# A nanobody against a DUF6265 protein

The target is a DUF6265 domain-containing protein from Sphingomonadales, possibly just one domain of it.

Target sequence: MTHPAPAQTVEGLGWLAGDWAELRGELLTEESWMPPRGGMLIGMNRAGTAERVAMFEFMRIAAGEGGRLALHVQPRGAPASAFPATAFTQNSITFENAAHDYPQRIRYWREGEVLMAEISLADGSKPFRWRFERKR

Starting nanobody (VHH): QVQLVESGGGLVQVGGSLRLSCVVSGSIFGDYFIGWYRQAPGKRREMVADILDDDYINYAGSVKGRFTISRDNAKKTSYLQMNNVKPEDTGVYYCRLFNYELYWGQGTQVTVSS

Computed backbone of the complex, before any changes:
Amino acid sequence: MTHPAPAQTVEGLGWLAGDWAELRGELLTEESWMPPRGGMLIGMNRAGTAERVAMFEFMRIAAGEGGRLALHVQPRGAPASAFPATAFTQNSITFENAAHDYPQRIRYWREGEVLMAEISLADGSKPFRWRFERKR
Amino acid sequence: QVQLVESGGGLVQVGGSLRLSCVVSGSIFGDYFIGWYRQAPGKRREMVADILDDDYINYAGSVKGRFTISRDNAKKTSYLQMNNVKPEDTGVYYCRLFNYELYWGQGTQVTVSS
């Protein structure tokens, strides 16, 4: 039997903050998160080649109704899709929205100096995973 | 798993037209961009056009007004309509798909003759 995870504030997500990149072949993916402040983390993602961006998005993490954190994602600035947090630890967080077509689950966690990110269906199938290193 | 197959290339006279097709096979999840790139002899591969949907279409300046990109999601196919072709349009045309990963087709040759 597991207990529901306790509510987490954005201040506990400092481990996500930074400027991150993964280079996989010619595909460069960059993700940046401002440190938590004023009840919110703000982020952005850009993916493509060195010569041309293929996709970008804006993101924020903030508490919603009931104090539960949610990730809001705006691909190309479109209206946000919201993914409530369903689990977290000191250095990980999982967001889910089973009503979304894809992804339905978004996970972030740290492995030492590396920021890991993964998207999938709610059951973990059809994953894409990034291994982000700090830029510089 | 995901594969892209271009077709429709060939020899075309200056001022003529060709239509290129890119058929996508395999499982794709989420939104994806389809783009057309070309590589002329001795030059770098360059973007020609890309499309996410009817509201997000981009063209290189050198082809704007002459080429039209489109897609048919039911057929998982992108088209590049090339009109009023010029000698500088000669090259290998590649289809590229972005969906969290990058995928390239094998390319199809377009040769513009005077």
């Amino acid at each position: 039997m597991t207990h529901p995870a306790p509510a987490q504030t954005v201040e506990g997500l400092g481990w996500l903050a930074g400027d991150w990149a993964e280079l996989r072949g010619e595909l460069l993916t960059e993700e940046s998160w401002m440190p938590p402040r004023g009840g919110m983390l703000i982020g952005m993602n850009r993916a493509g080649t060195a010569e041309r961006v293929a996709m970008f998005e804006f993101m924020r993490i903030a508490a919603g109704e009931g104090g539960r954190l949610a990730l809001h994602v705006q691909p190309r600035g479109a209206p946000a899709s919201a993914f409530p947090a369903t689990a977290f630890t000191q250095n990980s967080i999982t967001f889910e929205n089973a009503a979304h077509d894809y992804p339905q689950r978004i996970r972030y966690w740290r492995e030492g100096e590396v920021l890991m990110a993964e998207i999938s269906l709610a059951d973990g199938s059809k994953p894409f995973r990034w291994r982000f290193e700090r830029k510089r | 798993q995901v594969q892209l197959v271009e077709s429709g290339g060939g020899l075309v006279q200056v001022g003529g037209s060709l239509r290129l097709s890119c058929v996508v096979s395999g499982s794709i999840f989420g939104d994806y961009f389809i783009g057309w790139y070309r590589q002329a002899p001795g030059k770098r591969r360059e973007m020609v056009a890309d499309i996410l949907d009817d509201d997000y279409i981009n063209y290189a300046g050198s082809v704007k007004g002459r080429f039209t990109i489109s897609r048919d999601n039911a057929k998982k196919t992108s088209y590049l309509q090339m009109n009023n072709v010029k000698p500088e349009d000669t090259g290998v045309y590649y289809c590229r798909l972005f969906n969290y990963e990058l995928y390239w087709g094998q390319g199809t040759q377009v040769t513009v003759s005077s």

The target's site spans strands and loops, mixing charged residues (Arg24, Glu26, Arg52, Arg76, Lys126) with nonpolar and aromatic ones (including Leu27, Ala54, Met55, Tyr102, Ile119, Phe128 and Trp130). Numbering is sequential along each chain and follows no antibody scheme.

Every structure and outcome here comes from prediction, with nothing measured in an assay. Each step makes replacements in the template, the best design so far, and is judged against it.

## The three binding loops

What does F29Y do in CDR1?

Predicted affinity is about the same, so the template stays. Binder Tyr29 rests against target Tyr102 and Lys126 just as Phe29 does, and its added hydroxyl brings no new contact.

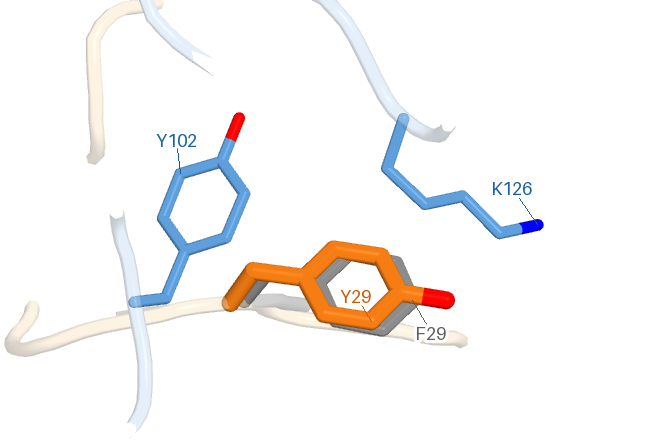
F29Y beside target Tyr102 and Lys126, with the old side chain gray, the new one orange and target residues blue. Throughout, dashed lines are the polar contacts of just the one model drawn; the discussion ignores those that don't recur across predictions.

How does D50E/D53Y/N58E/F98I fare across CDR2 and CDR3?

The set is predicted to be tolerated, without gain, and is not kept. Binder Glu50 preserves the salt bridge to target Arg52, and Glu58 joins it. Binder position 53, previously without a steady partner, now meets target Phe56 and Arg76 and makes a backbone hydrogen bond with Ala54. However, where binder Phe98 covers target Leu27, Ala47, Ala54 and Met55, the smaller Ile98 reaches only Ala54. Gains and losses may cancel.

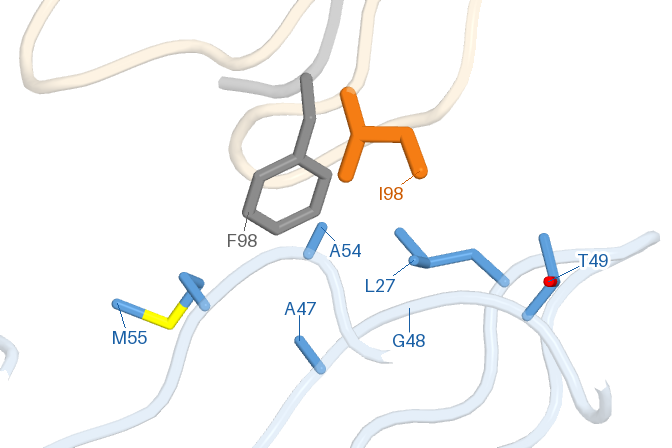
F98I among target Leu27, Ala47, Ala54 and Met55.

What follows from N58S in CDR2?

The modelled interface holds level, and the template is unchanged. Binder Asn58 only grazes target Arg52, whereas serine hydrogen-bonds to it. Such a bond may be worth little where water competes for the same groups.

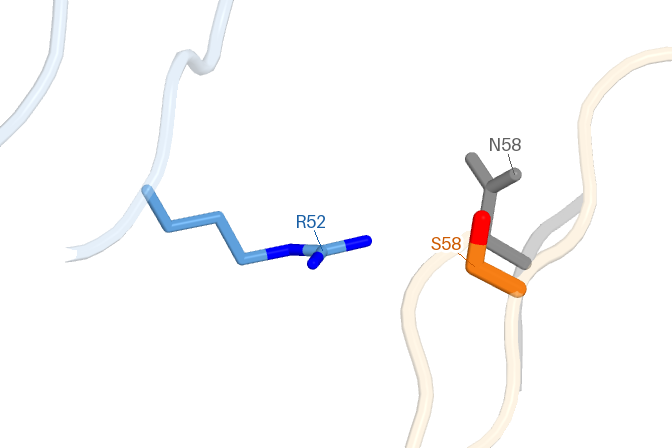
N58S next to target Arg52.

What is the effect of L102Q in CDR3?

Predicted affinity is far lower, so leucine stays. Both side chains lie against target Glu26 and Leu27, but a polar amide is probably a poorer neighbor for Leu27. Elsewhere, binder Arg96 gains a salt bridge to target Glu26, while binder Phe33, Met47 and Phe98 lose target Met55, Arg52 and Ala47, respectively.

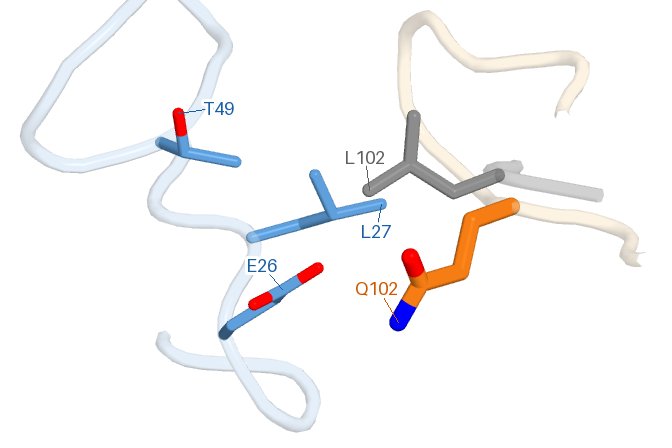
L102Q with target Glu26, Leu27 and Thr49.

How does F29Y/F33M/L52I/F98I, spanning all three loops, compare?

The modelled interface improves, and this design becomes the template. Binder Tyr29 keeps its target neighbors, adds Phe128 and hydrogen-bonds to Lys126. Binder Met33 meets target Arg52 and Ala54, where Phe33 meets Ala54 and Met55, and binder Ile52 stays on target Arg76. Binder Ile98 retains only target Ala54, while Tyr100 picks up target Met55. Slimmer side chains at 33 and 98 may let the loops settle differently, but no single replacement can take the credit.

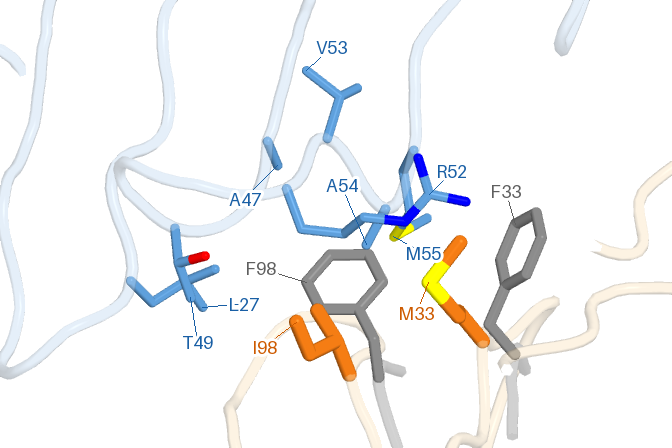
F98I and F33M near target Leu27, Arg52, Ala54 and Met55.

## CDR2 and the neighboring loops

What happens with Y29K/D50L/Y56P/N99K?

The set is predicted to be severely damaging and is dropped. No reliable pose emerges, so only the old contacts offer clues. Binder Tyr29 loses the ring that lies on target Tyr102 and Phe128, Asp50 the charge that pairs with target Arg52, and Tyr56 the ring against target Arg76. Binder Asn99 is only marginally involved, but the new lysines may suit this arginine-rich site poorly.

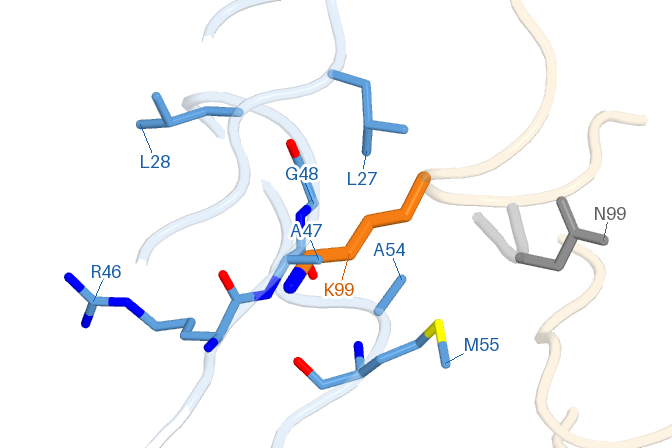
N99K, laid onto the template's pose, near target Leu27, Ala47, Ala54 and Met55.

What does Y56F, the removal of a hydroxyl in CDR2, do?

It is expected to reduce affinity sharply, and tyrosine stays. Binder Tyr56 leans on target Arg76, whereas Phe56 merely brushes target Arg52 and Val53. Binder Ile52 gains target Ala54, but Tyr29 loses target Phe128 and framework Trp104 loses its hydrogen bond to target Glu26. These distant changes suggest that the hydroxyl influences how the whole nanobody sits.

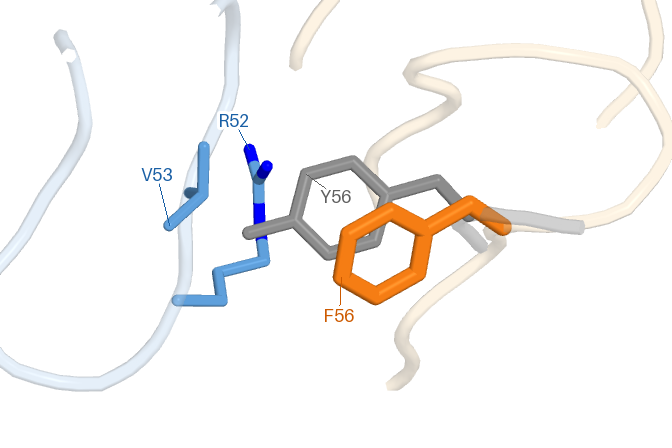
Y56F by target Arg52 and Val53, with the old binder laid onto the new pose.

How does the design respond to D50Q/I52S/I98A/Y100N?

The variant is far inferior by the score and is discarded. It cannot be placed with confidence. In the template, binder Tyr100 nestles among target Met55, Tyr102, Ile119, Phe128 and Trp130, a surface that small, polar asparagine is unlikely to cover. The other replacements remove the charge facing target Arg52 and trim the side chains against target Arg76 and Ala54, so the cause may be shared.

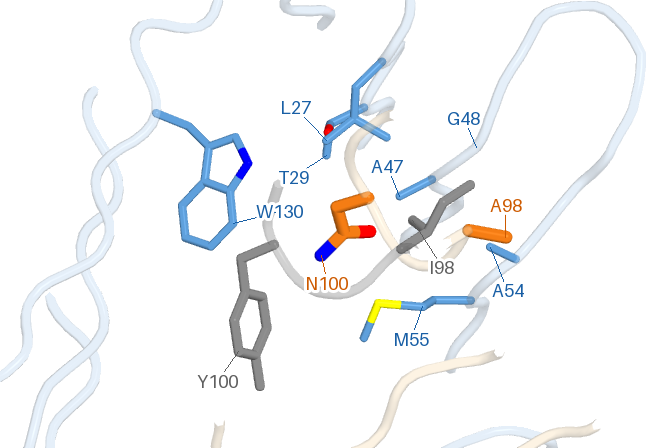
Y100N and I98A, laid onto the template's pose, near target Leu27, Ala54, Met55 and Trp130.

What does N58S do in the present template?

Predicted affinity again hardly moves, and asparagine stays. Binder Asn58 now rests against target Arg52, while the shorter serine scarcely reaches it. Together with the earlier N58S step, this suggests that little depends on the details of this contact.

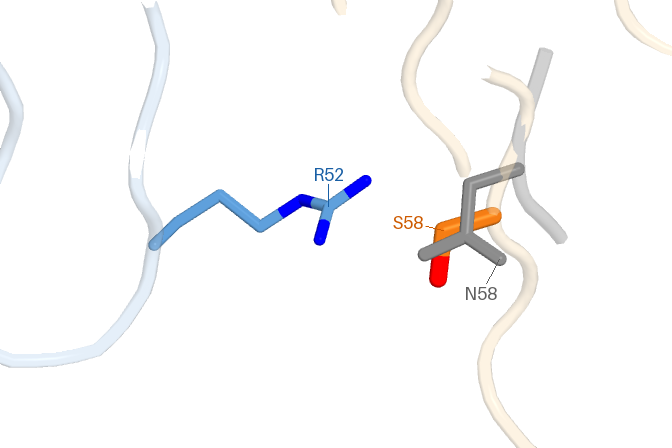
N58S alongside target Arg52.

What comes of D53S in CDR2?

The modelled interface deteriorates badly, so aspartate is retained. Binder Asp53 forms a salt bridge with target Arg76 in this template, and the serine variant has no dependable pose. Lost charge pairing is a likely cause. Tyrosine is tolerated here in an earlier combination, perhaps because its ring supplies contacts that serine cannot.

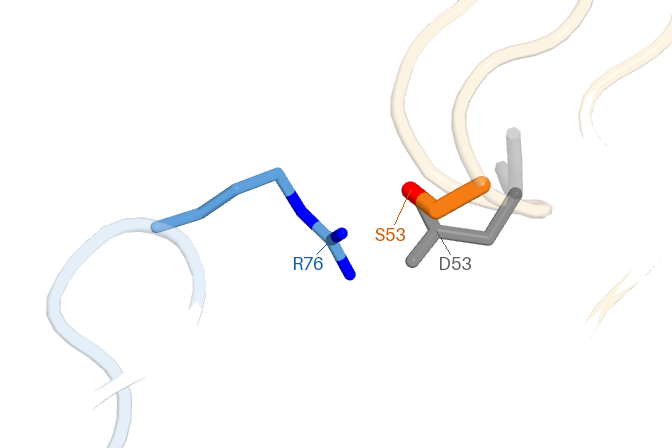
D53S, laid onto the template's pose, beside target Arg76.

## The target's aromatic patch

Where does Y29L/G30A/N99H/Y100G leave the design?

Predicted affinity is much lower, and the template stands. Lacking a side chain, binder Gly100 only skims the patch that Tyr100 covers, and the backbone hydrogen bond to target Arg24 disappears. Binder Leu29 keeps target Tyr102 but trades Lys126 and Phe128 for Pro103 and Ile119. Binder positions 30 and 99 make little contact before or after. Losing the tyrosine rings is a plausible explanation, though neither is tested alone.

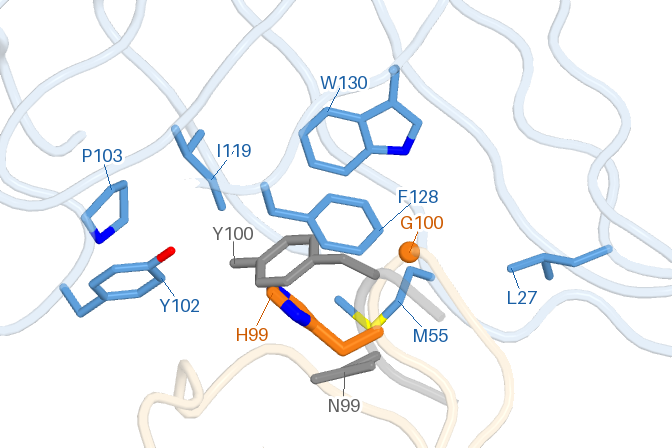
Y100G and N99H among target Met55, Tyr102, Ile119, Phe128 and Trp130.

## Around the target's arginines

What is the result of I57W in CDR2?

It is predicted to be advantageous and is carried into the template. Binder Ile57 has no stable target contact, and Trp57 only grazes target Arg52, so direct contact does not explain the gain. The effect may be indirect: in the new template, neighboring Tyr56 lies on target Arg52 instead of Arg76 and hydrogen-bonds to the backbone of target Val53.

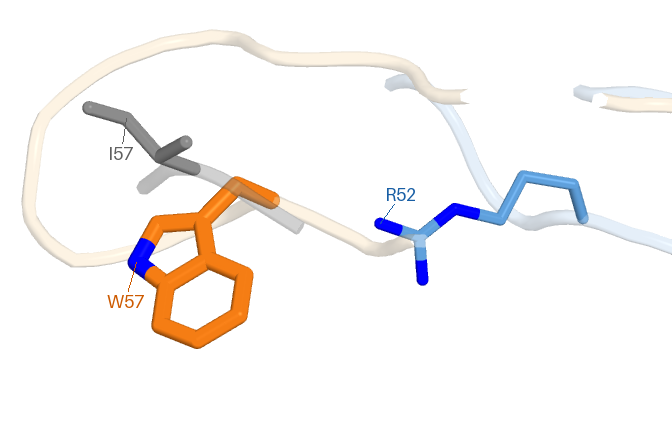
I57W near target Arg52.

How does D31E/M33F/I52F/N58I fare in CDR1 and CDR2?

The set is expected to reduce affinity greatly and is not adopted. Binder Asp31 has a salt bridge to target Arg76 that Glu31 lacks, despite having the same charge. Binder Phe33 keeps target Ala54 but loses Arg52, while positions 52 and 58 keep their partners. Binder Asp53 also loses its bridge to target Arg76, so the added bulk may disturb the acidic groups around that arginine.

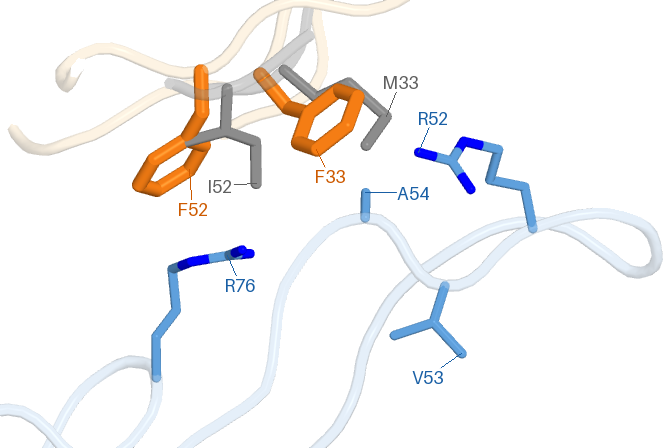
M33F and I52F with target Arg52, Val53, Ala54 and Arg76.

What does E101G do in CDR3?

The modelled interface deteriorates steeply, and glutamate stays. Binder Glu101 forms a salt bridge with target Arg24 and lies against target Phe128, whereas the glycine variant has no trustworthy placement. Glycine can supply neither side-chain interaction, and its flexibility may also loosen the loop that carries Tyr100.

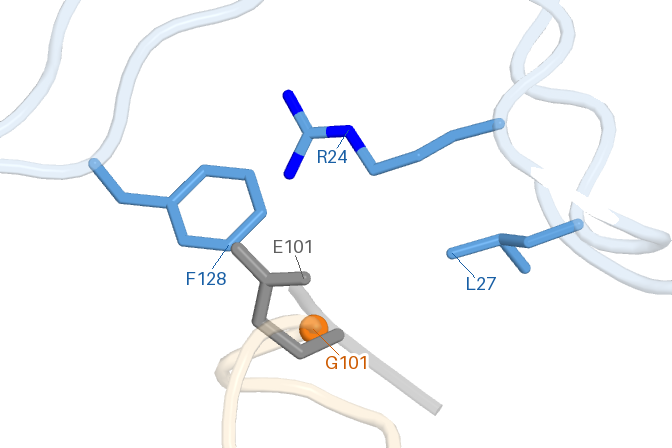
E101G beside target Arg24, Leu27 and Phe128.

What follows from I52L, which restores the starting residue?

It is predicted to be tolerated but offers no advantage, so isoleucine remains. Both isomers rest against target Arg76. Binder Tyr56 gains a hydrogen bond to target Arg52, while binder Tyr100 loses target Met55. Either branched side chain appears adequate here.

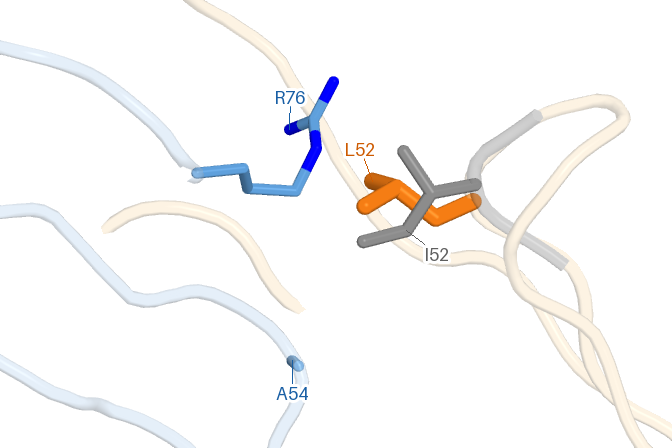
I52L near target Ala54 and Arg76.

How does D31N/D50E/Y56D/N99P compare?

It is markedly inferior by the score and is set aside. Its binding arrangement is uncertain. Binder Asn31 lacks the charge that pairs with target Arg76, and Asp56 lacks the ring that lies on target Arg52. Proline may distort CDR3, even though position 99 hardly meets the target. D50E is a less obvious suspect, since it preserves the bridge to target Arg52 in an earlier step.

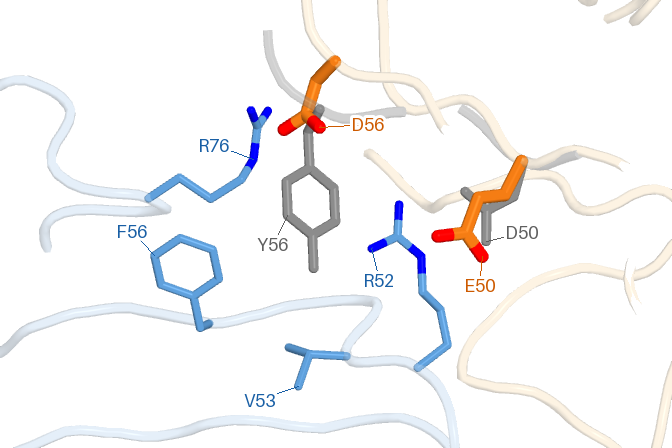
Y56D and D50E, laid onto the template's pose, near target Arg52, Val53, Phe56 and Arg76.

## CDR1 and CDR3

What is the effect of Y29D/I98L/E101G/L102S?

Predicted affinity is far lower, and the template is kept. No convincing pose is found. E101G is already predicted to be very damaging alone and could suffice. In addition, binder Tyr29 gives up its ring against target Tyr102, Lys126 and Phe128, Leu102 shrinks beside target Glu26, and Ile98 changes shape next to target Ala54.

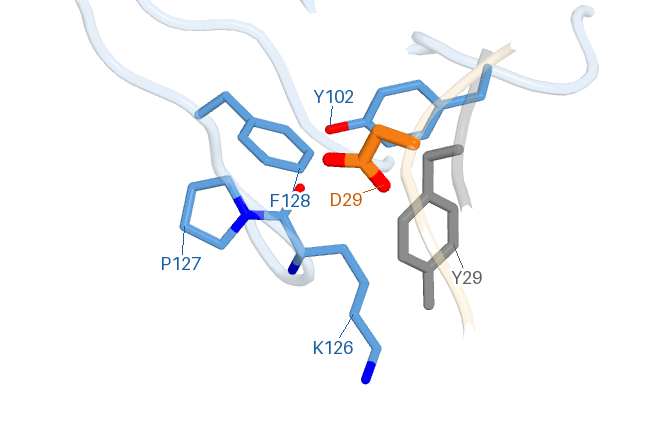
Y29D, laid onto the template's pose, by target Tyr102, Lys126, Pro127 and Phe128.

## The whole interface

The best design carries F29Y/F33M/L52I/I57W/F98I. Its predicted affinity is far higher than that of the starting design, and its interface is modelled with confidence.

Final sequence: QVQLVESGGGLVQVGGSLRLSCVVSGSIYGDYMIGWYRQAPGKRREMVADIIDDDYWNYAGSVKGRFTISRDNAKKTSYLQMNNVKPEDTGVYYCRLINYELYWGQGTQVTVSS

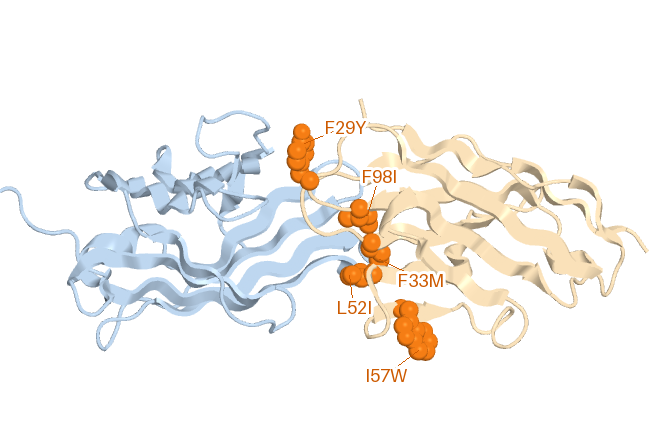
The final complex, with the target pale blue, the binder pale orange and the side chains of F29Y/F33M/L52I/I57W/F98I as orange spheres.

On the target's aromatic patch, the predictions favor rings. Binder Tyr100 covers target Met55, Tyr102, Ile119, Phe128 and Trp130, and binder Tyr29 lies along target Tyr102, Lys126 and Phe128, although the evidence on removing either ring comes from combined replacements.

Opposite the target's arginines, they favor acidic binder residues: Glu101 for Arg24, Asp50 (or possibly glutamate) for Arg52, and Asp31 and Asp53 for Arg76. They also prefer tyrosine at binder position 56, tryptophan at 57 and nonpolar leucine at 102, with framework Trp104 hydrogen-bonding to target Glu26. Medium-sized nonpolar side chains suit binder positions 33, 52 and 98 as a group, while 58 accepts asparagine or serine.

The predictions argue against stripping the acid from binder position 53 or 101 in favor of a small neutral residue, removing the hydroxyl at 56, placing a polar amide at 102, and combinations that sacrifice the ring at 29 or 100.